# Nanobody edits against a Clostridiales UspA domain

The target is a UspA domain-containing protein from a Clostridiales bacterium, possibly just one domain of it. The site covers a helix rich in charged residues, the loop after it and the adjoining strand.

Target sequence: MNKILIPIDQSEHSMKSFEYADQLYEKYQSEITVLNVQKKVYDGDKPADEILKRAEEYFNRREIPVVLRAEKTNDIAEKILEISEKDGFDLIIMTSHGMNAGKRLRLGSVTNKVVYHVKTPILVVK

Starting nanobody: QVQLQESGGGLVQPGGSLTLSCAASGYDFRYQQMGWFRQAPGKENEGVAAIASLSGGTTYADSVKGRFTISRDNAKDTVYLRMNSLKPEDTAIYYCASLTLGSLRVRAVDYWGQGTQVTVSS

Folding the sequences together gives this model.
Amino acid sequence: MNKILIPIDQSEHSMKSFEYADQLYEKYQSEITVLNVQKKVYDGDKPADEILKRAEEYFNRREIPVVLRAEKTNDIAEKILEISEKDGFDLIIMTSHGMNAGKRLRLGSVTNKVVYHVKTPILVVK
Amino acid sequence: QVQLQESGGGLVQPGGSLTLSCAASGYDFRYQQMGWFRQAPGKENEGVAAIASLSGGTTYADSVKGRFTISRDNAKDTVYLRMNSLKPEDTAIYYCASLTLGSLRVRAVDYWGQGTQVTVSS
């Protein structure tokens, strides 16, 4: 368990992924990459910065090394799949919920698409 | 290819000031934590200052607190170290570094710069 990819969005459920990565780091000293993927945006849209800032603060407080990445694309799930394969990640940690307000019983659309197509081991966190 | 290029070193008298710059290329600087380290003659490398990429949080070695200020300009992919009230003990080669952890420990370093000499002499 050497390289962990954590795709995140704005939801509070994304923070649960950090807790599992923290536990894995304690055992394996895994390299952790936190990735925000958004639909194509113009010129330095701040939402990615705000989302990734939470990851930076969490892992710095825990004294755990982290790589932060932001990507812009037309297909969020496909970008996650592409990165997981081409960059040699051993595990993906994602939440079961996305920005699907008011619902608790379904995988978010990005998570569902990634789970269906992924070849890398994936941990879905509730 | 990741490159970190320091500049601004030189000879300065005690009590003087100097500002170091580090230009980064070959990676996404915006999300990279950065630091300055130094190696004095005959001594091990030590962390001087670190700055987080997004939160802006800074950490300083006790020996430089109140005298040195780290800052960054993401539009220019550049990190700075402003050094005031310089002492002969500050004489060292100063290295810019990219960090995987906002820490002054050498194990936090991902990539090292080439180094720039700062000499403080009377």
């Amino acid at each position: 368990m050497n390289k962990i990819l954590i795709p995140i969005d704005q939801s509070e459920h994304s923070m649960k992924s950090f807790e599992y990565a923290d536990q894995l780091y304690e055992k394996y000293q895994s390299e952790i990459t936190v990735l925000n993927v958004q639909k194509k945006v113009y010129d330095g849209d701040k939402p990615a910065d705000e989302i990734l800032k939470r990851a930076e603060e969490y892992f710095n407080r825990r004294e755990i090394p982290v790589v932060l990445r932001a990507e812009k694309t037309n297909d969020i799930a496909e970008k996650i799949l592409e990165i997981s394969e081409k960059d040699g990640f051993d595990l993906i940690i994602m939440t079961s919920h996305g920005m699907n307000a008011g619902k608790r019983l379904r995988l978010g659309s990005v998570t569902n698409k990634v789970v269906y197509h992924v070849k890398t081991p994936i941990l879905v966190v509730k | 290819q990741v490159q970190l290029q320091e500049s601004g070193g030189g000879l300065v008298q005690p009590g003087g000031s100097l500002t170091l710059s580090c230009a980064a290329s070959g990676y996404d600087f915006r999300y990279q934590q950065m630091g300055w380290f130094r190696q004095a003659p005959g001594k091990e490398n030590e962390g001087v200052a670190a700055i987080a990429s997004l939160s802006g949080g800074t950490t300083y070695a006790d020996s430089v607190k109140g005298r040195f200020t780290i800052s960054r300009d993401n539009a220019k992919d550049t990190v700075y170290l402003r050094m005031n009230s310089l002492k002969p003990e500050d004489t060292a080669i100063y290295y810019c570094a990219s960090l995987t952890l906002g820490s002054l420990r050498v194990r936090a370093v991902d990539y090292w710069g080439q180094g720039t000499q700062v000499t403080v002499s009377s």

Numbering runs sequentially along each chain, with no antibody scheme. All structures and outcomes here are computed, not measured. Each step edits the working design, the best so far, and is compared with it.

## 1. Position 54

Isoleucine goes in place of Leu54, a CDR2 residue that packs against the target's Asp49, Leu52 and Lys53 and hydrogen-bonds to Glu56 through its backbone. Predicted binding is reduced, so leucine stays. The variant has no reliable pose, but isoleucine branches nearer the backbone and may fit the helix less well.

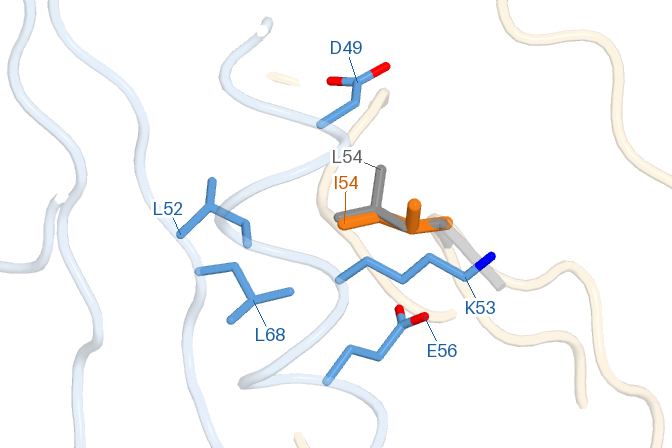
Isoleucine (orange) in place of Leu54 (gray), with target residues in blue, including Asp49, Leu52 and Lys53. The close-ups each come from a single predicted structure, whose polar contacts are dashed; only those that persist from model to model count as bonds in the text.

## 2. Positions 31 and 54

Phenylalanine in place of Tyr31 accompanies isoleucine in place of Leu54. Tyr31, in CDR1, hydrogen-bonds to the target's Asp49 and rests on Leu52, Leu68 and Ala70, while Leu54 shares Asp49 and Leu52. The pair is predicted to bind more weakly and is dropped. Its placement is uncertain. Phenylalanine lacks tyrosine's hydroxyl, but the isoleucine alone already lowers predicted binding, so the hydroxyl's value remains unclear.

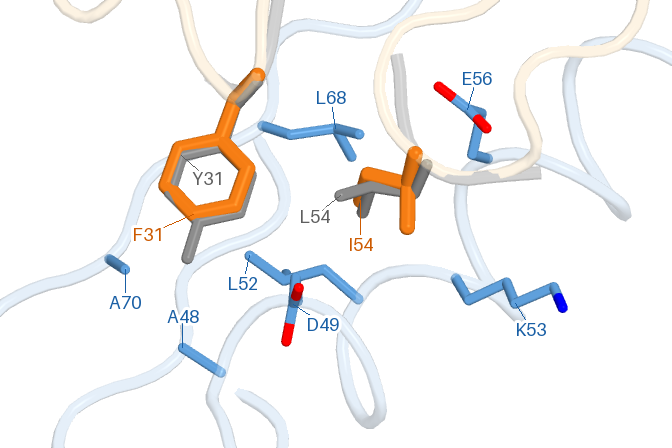
Phenylalanine at 31 and isoleucine at 54, with the target's Asp49, Leu52, Leu68 and Ala70.

## 3. Position 55

In CDR2, Ser55 lies against the target's Lys53 and Glu57 and bonds to Glu56 through both backbone and side chain. With histidine in place of Ser55, computed binding goes down, and serine is retained.

Histidine packs on all three residues, keeps the backbone bond and adds a hydrogen bond to the target's Asn60, while the binder's Tyr31 gains packing on Asp49. The side-chain bond to Glu56 disappears, however, and may be worth more than these additions.

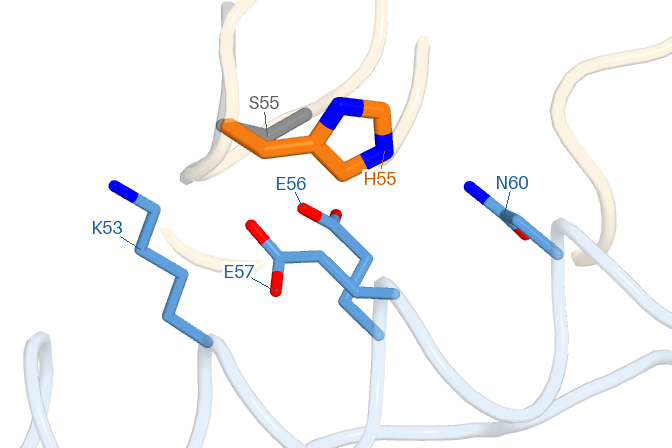
Histidine in place of Ser55, with the target's Lys53, Glu56, Glu57 and Asn60.

## 4. Position 53

This step puts leucine in place of Ser53, another CDR2 residue whose backbone and side chain both bond to the target's Glu56. Predicted binding is much weaker, and the edit is discarded. No trustworthy pose emerges; leucine is plausibly too bulky where the loop runs so close to the helix.

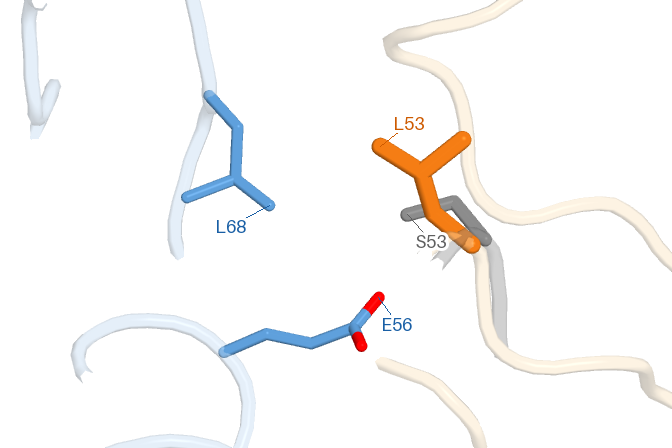
Leucine in place of Ser53, with the target's Glu56 and Leu68.

## 5. Position 107

Lysine goes in place of Arg107, a CDR3 residue that only grazes the target's Tyr25. Predicted binding is essentially unchanged, and arginine stays. Lysine makes no lasting contact, suggesting that this peripheral position contributes little with either positive side chain.

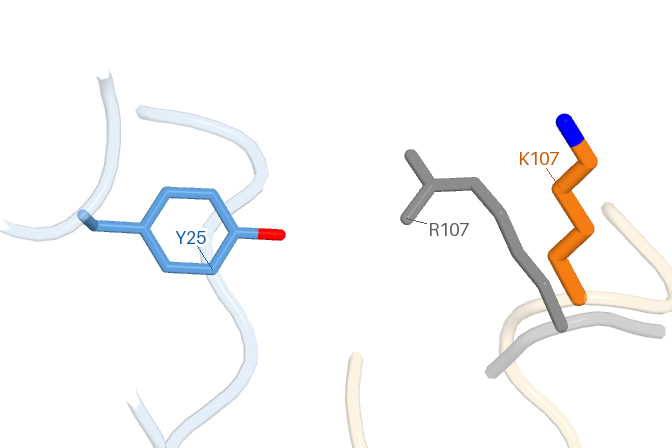
Lysine in place of Arg107, with the target's Tyr25.

## 6. Position 54

Glycine in place of Leu54 removes the side chain that covers the target's Asp49, Leu52 and Lys53. By the model, this variant is far less likely to bind, and it is set aside. It cannot be placed with confidence, but lost packing and a floppier loop are likely causes. Together with step 1, this suggests that both bulk and shape matter here.

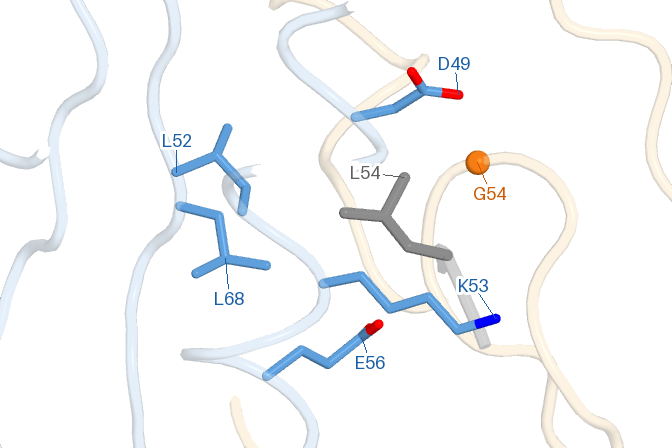
Glycine in place of Leu54, with the target's Asp49, Leu52 and Lys53.

## 7. Position 102

Gly102, in CDR3, hydrogen-bonds to the target's Asn60 through its backbone. Serine in place of Gly102 leaves computed binding about level and is not adopted. Serine merely brushes Asn60, without that bond, while the binder's Leu101 now packs against the asparagine. The loss and gain may offset each other.

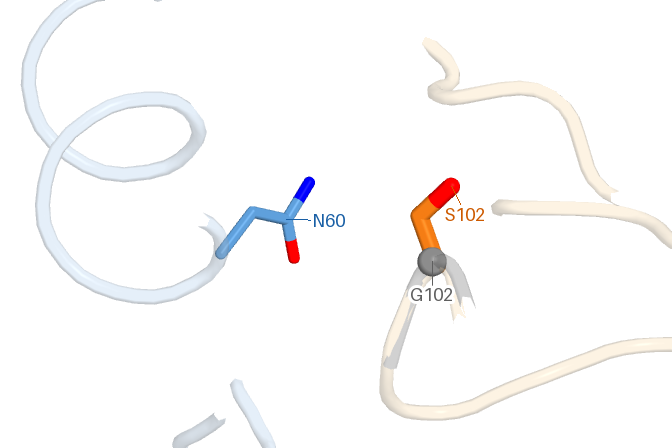
Serine in place of Gly102, with the target's Asn60.

## 8. Position 52

The edit is aspartate in place of Ala52, a CDR2 residue in faint contact with the target's Glu56 and Asn60. Computed binding goes down sharply, so alanine remains. The pose is unresolved, but a larger, negative side chain beside Glu56 would probably bring crowding and repulsion. Even a position with little contact can limit what fits.

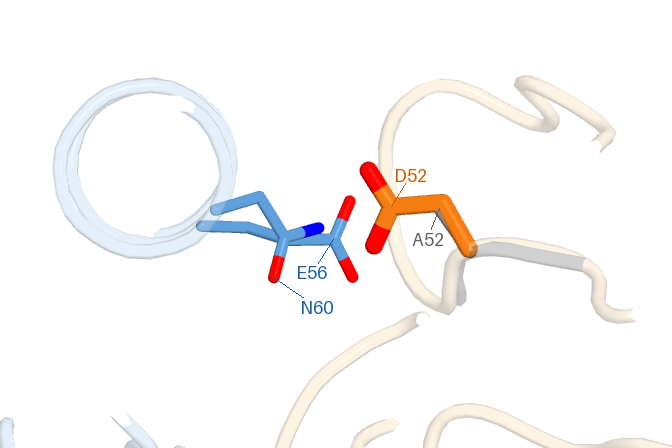
Aspartate in place of Ala52, laid onto the earlier design's pose, with the target's Glu56 and Asn60.

## 9. Position 100

Valine goes in place of Thr100, which sits in CDR3 against the target's Pro65 and forms a backbone-to-backbone hydrogen bond with Val66. Predicted binding hardly changes, and the working design keeps threonine. The similarly shaped valine preserves both contacts, and the binder's Tyr31 picks up packing on Asp49. Threonine's hydroxyl appears dispensable.

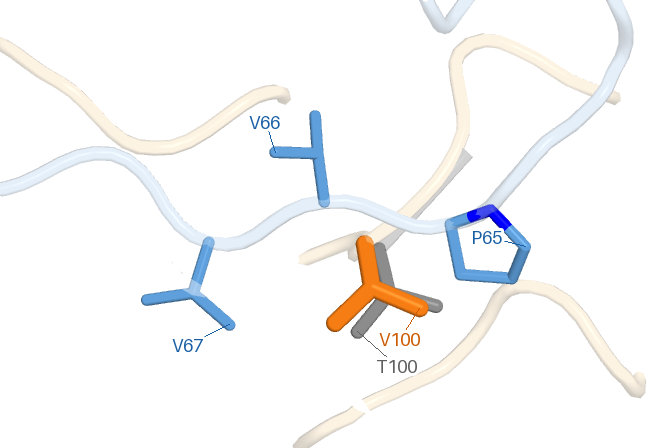
Valine in place of Thr100, with the target's Pro65, Val66 and Val67.

## 10. Position 30

Arg30, in CDR1, forms a salt bridge with the target's Asp49. With isoleucine in place of Arg30, the nanobody is predicted to bind more weakly, so arginine stays. There is no dependable pose to inspect, but a nonpolar side chain cannot pair with the aspartate, which likely explains the drop.

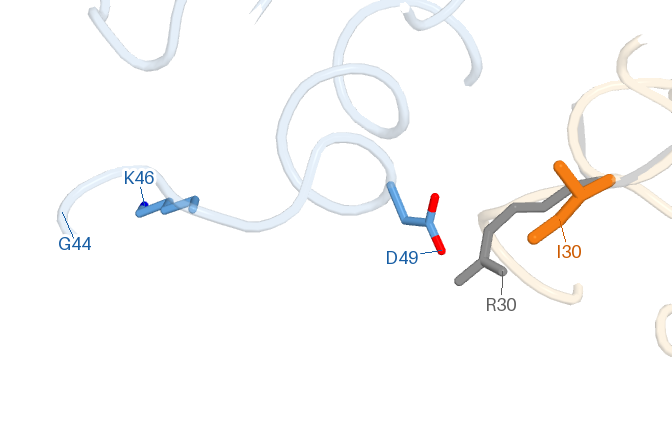
Isoleucine in place of Arg30, with the target's Gly44, Lys46 and Asp49.

## 11. Positions 31 and 55

This step combines glutamine in place of Tyr31 with alanine in place of Ser55. The tyrosine bonds to the target's Asp49 and covers Leu52, Leu68 and Ala70; the serine bonds to Glu56 and touches Lys53 and Glu57. Predicted binding is greatly reduced, and neither edit is kept. The model settles on no clear pose. Losing the ring over a nonpolar patch, the serine hydroxyl, or both could be responsible.

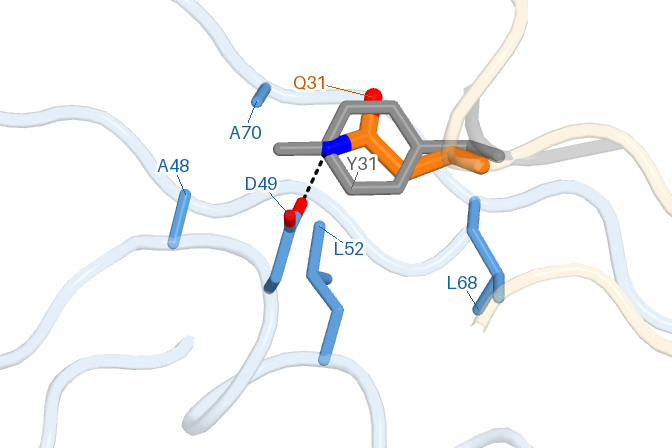
Glutamine in place of Tyr31, with the target's Asp49, Leu52, Leu68 and Ala70.

## 12. Position 101

Methionine goes in place of Leu101, a CDR3 residue packed against Glu63 and Ile64 in the target's loop. Predicted binding is improved, and this becomes the working design. Methionine keeps both contacts and also reaches Pro65, probably because its longer, unbranched chain can follow the loop's surface.

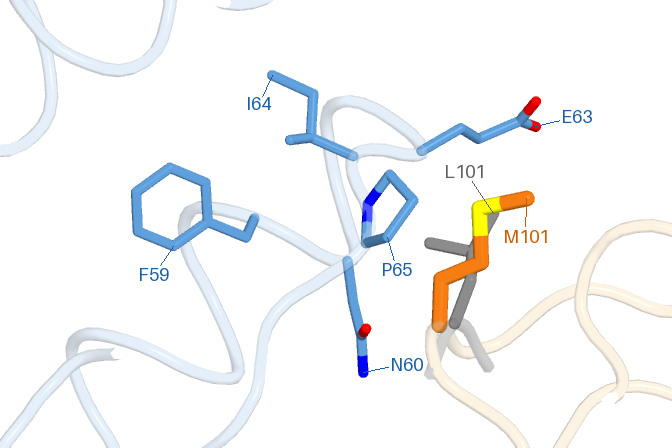
Methionine in place of Leu101, with the target's Glu63, Ile64 and Pro65.

## 13. Position 53

Alanine in place of Ser53 removes a hydroxyl that bonds to the target's Glu56. The variant is predicted to bind more tightly, and alanine is carried forward. Only the backbone bond to Glu56 remains, so the contacts do not explain the gain. Taken with step 4, the result suggests that small size matters more here than a side-chain hydrogen bond.

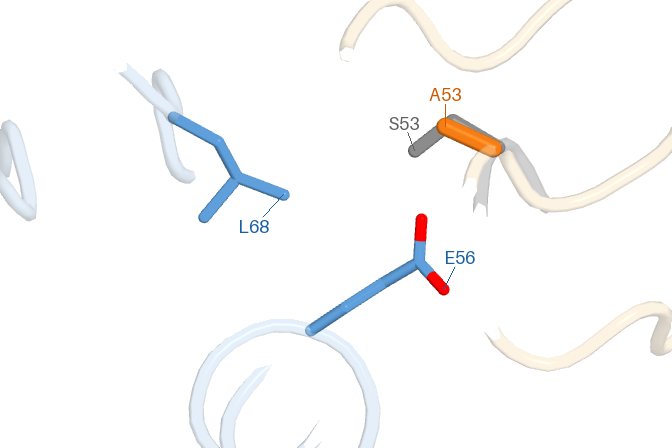
Alanine in place of Ser53, with the target's Glu56 and Leu68.

## 14. Positions 33 and 101

Serine goes in place of Gln33, and leucine in place of Met101. Gln33, in CDR1, packs on the target's Glu56 and hydrogen-bonds to Asn60, while Met101 spans Glu63, Ile64 and Pro65. Predicted binding is far weaker, and both edits are dropped.

Ser33 scarcely reaches Glu56 and makes no bond to Asn60. Leu101 touches Asn60 and Glu63, missing Ile64 and Pro65. Elsewhere, the binder's Leu54 gains contact with Leu68, but Ser55 loses its side-chain bond to Glu56 and Gly102 its backbone bond to Asn60. The shorter residue at 33 may unsettle this network, though step 12 suggests that leucine shares the cost.

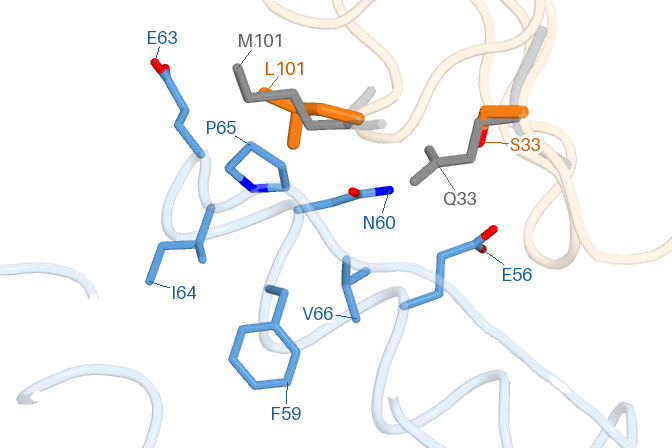
Serine at 33 and leucine at 101, with the target's Glu56, Asn60, Glu63, Ile64 and Pro65.

## 15. Positions 100 and 102

Leucine goes in place of both Thr100 and Gly102. Thr100 rests on the target's Pro65 and pairs with the Val66 backbone, and Gly102 bonds to Asn60. Computed binding goes up, and both leucines join the working design.

Leu100 keeps threonine's contacts, while Leu102 retains the backbone bond and adds packing on Asn60. Covering more surface with the backbone bonds intact may account for the gain, but neither edit is tested alone.

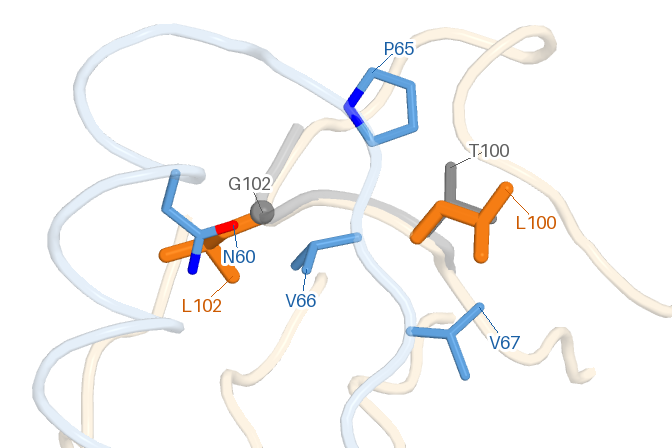
Leucines in place of Thr100 and Gly102, with the target's Asn60, Pro65 and Val66.

## 16. Positions 101 and 102

Leucine in place of Met101 is paired with alanine in place of Leu102. In the working design, Met101 touches the target's Glu63 and Pro65, and Leu102 both packs on and bonds to Asn60. The variant is less likely to bind, by the model, and is not kept.

Leu101 trades Pro65 for Asn60, and Ala102 retains only the backbone bond. Both losses of packing could contribute, and the one at 101 agrees with step 12.

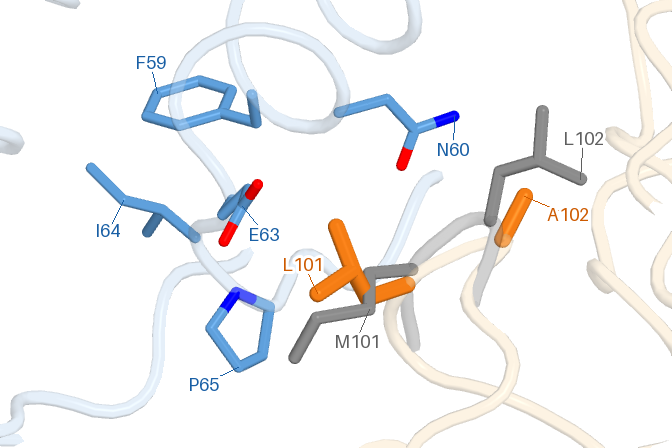
Leucine at 101 and alanine at 102, with the target's Asn60, Glu63 and Pro65.

## The best design

The best design comes from step 15 and differs from the start by Ala53, Leu100, Met101 and Leu102. It is predicted to bind much more tightly than the starting nanobody, with a confidently modelled interface.

Final sequence: QVQLQESGGGLVQPGGSLTLSCAASGYDFRYQQMGWFRQAPGKENEGVAAIAALSGGTTYADSVKGRFTISRDNAKDTVYLRMNSLKPEDTAIYYCASLLMLSLRVRAVDYWGQGTQVTVSS

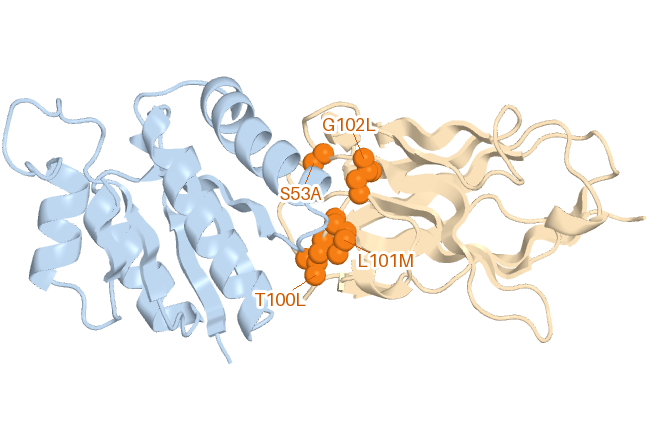
The final complex, with the target in pale blue, the binder in pale orange and side chains that differ from the start as orange spheres.

## What this target wants

Around the target's Asp49, the predictions favor arginine at binder position 30 for a salt bridge and leucine at 54 for packing along the helix. Tyr31 also bonds to Asp49 and covers the nonpolar Leu52, Leu68 and Ala70, though it is never edited alone.

The target's Glu56 takes backbone bonds from binder positions 53 to 55. Small residues suit this approach: alanine at 52 and 53, and serine at 55 for an added hydrogen bond. The binder's Gln33 links Glu56 with Asn60.

In CDR3, the predictions favor methionine at 101 reaching the target's Pro65, flanked by leucines that preserve the backbone bonds to Val66 and Asn60. The binder's Arg105 forms a salt bridge with Glu63, but its importance is untested.

The predictions argue against negative charge at 52, bulky side chains at 53 or 55, a nonpolar residue at 30, and isoleucine or glycine at 54.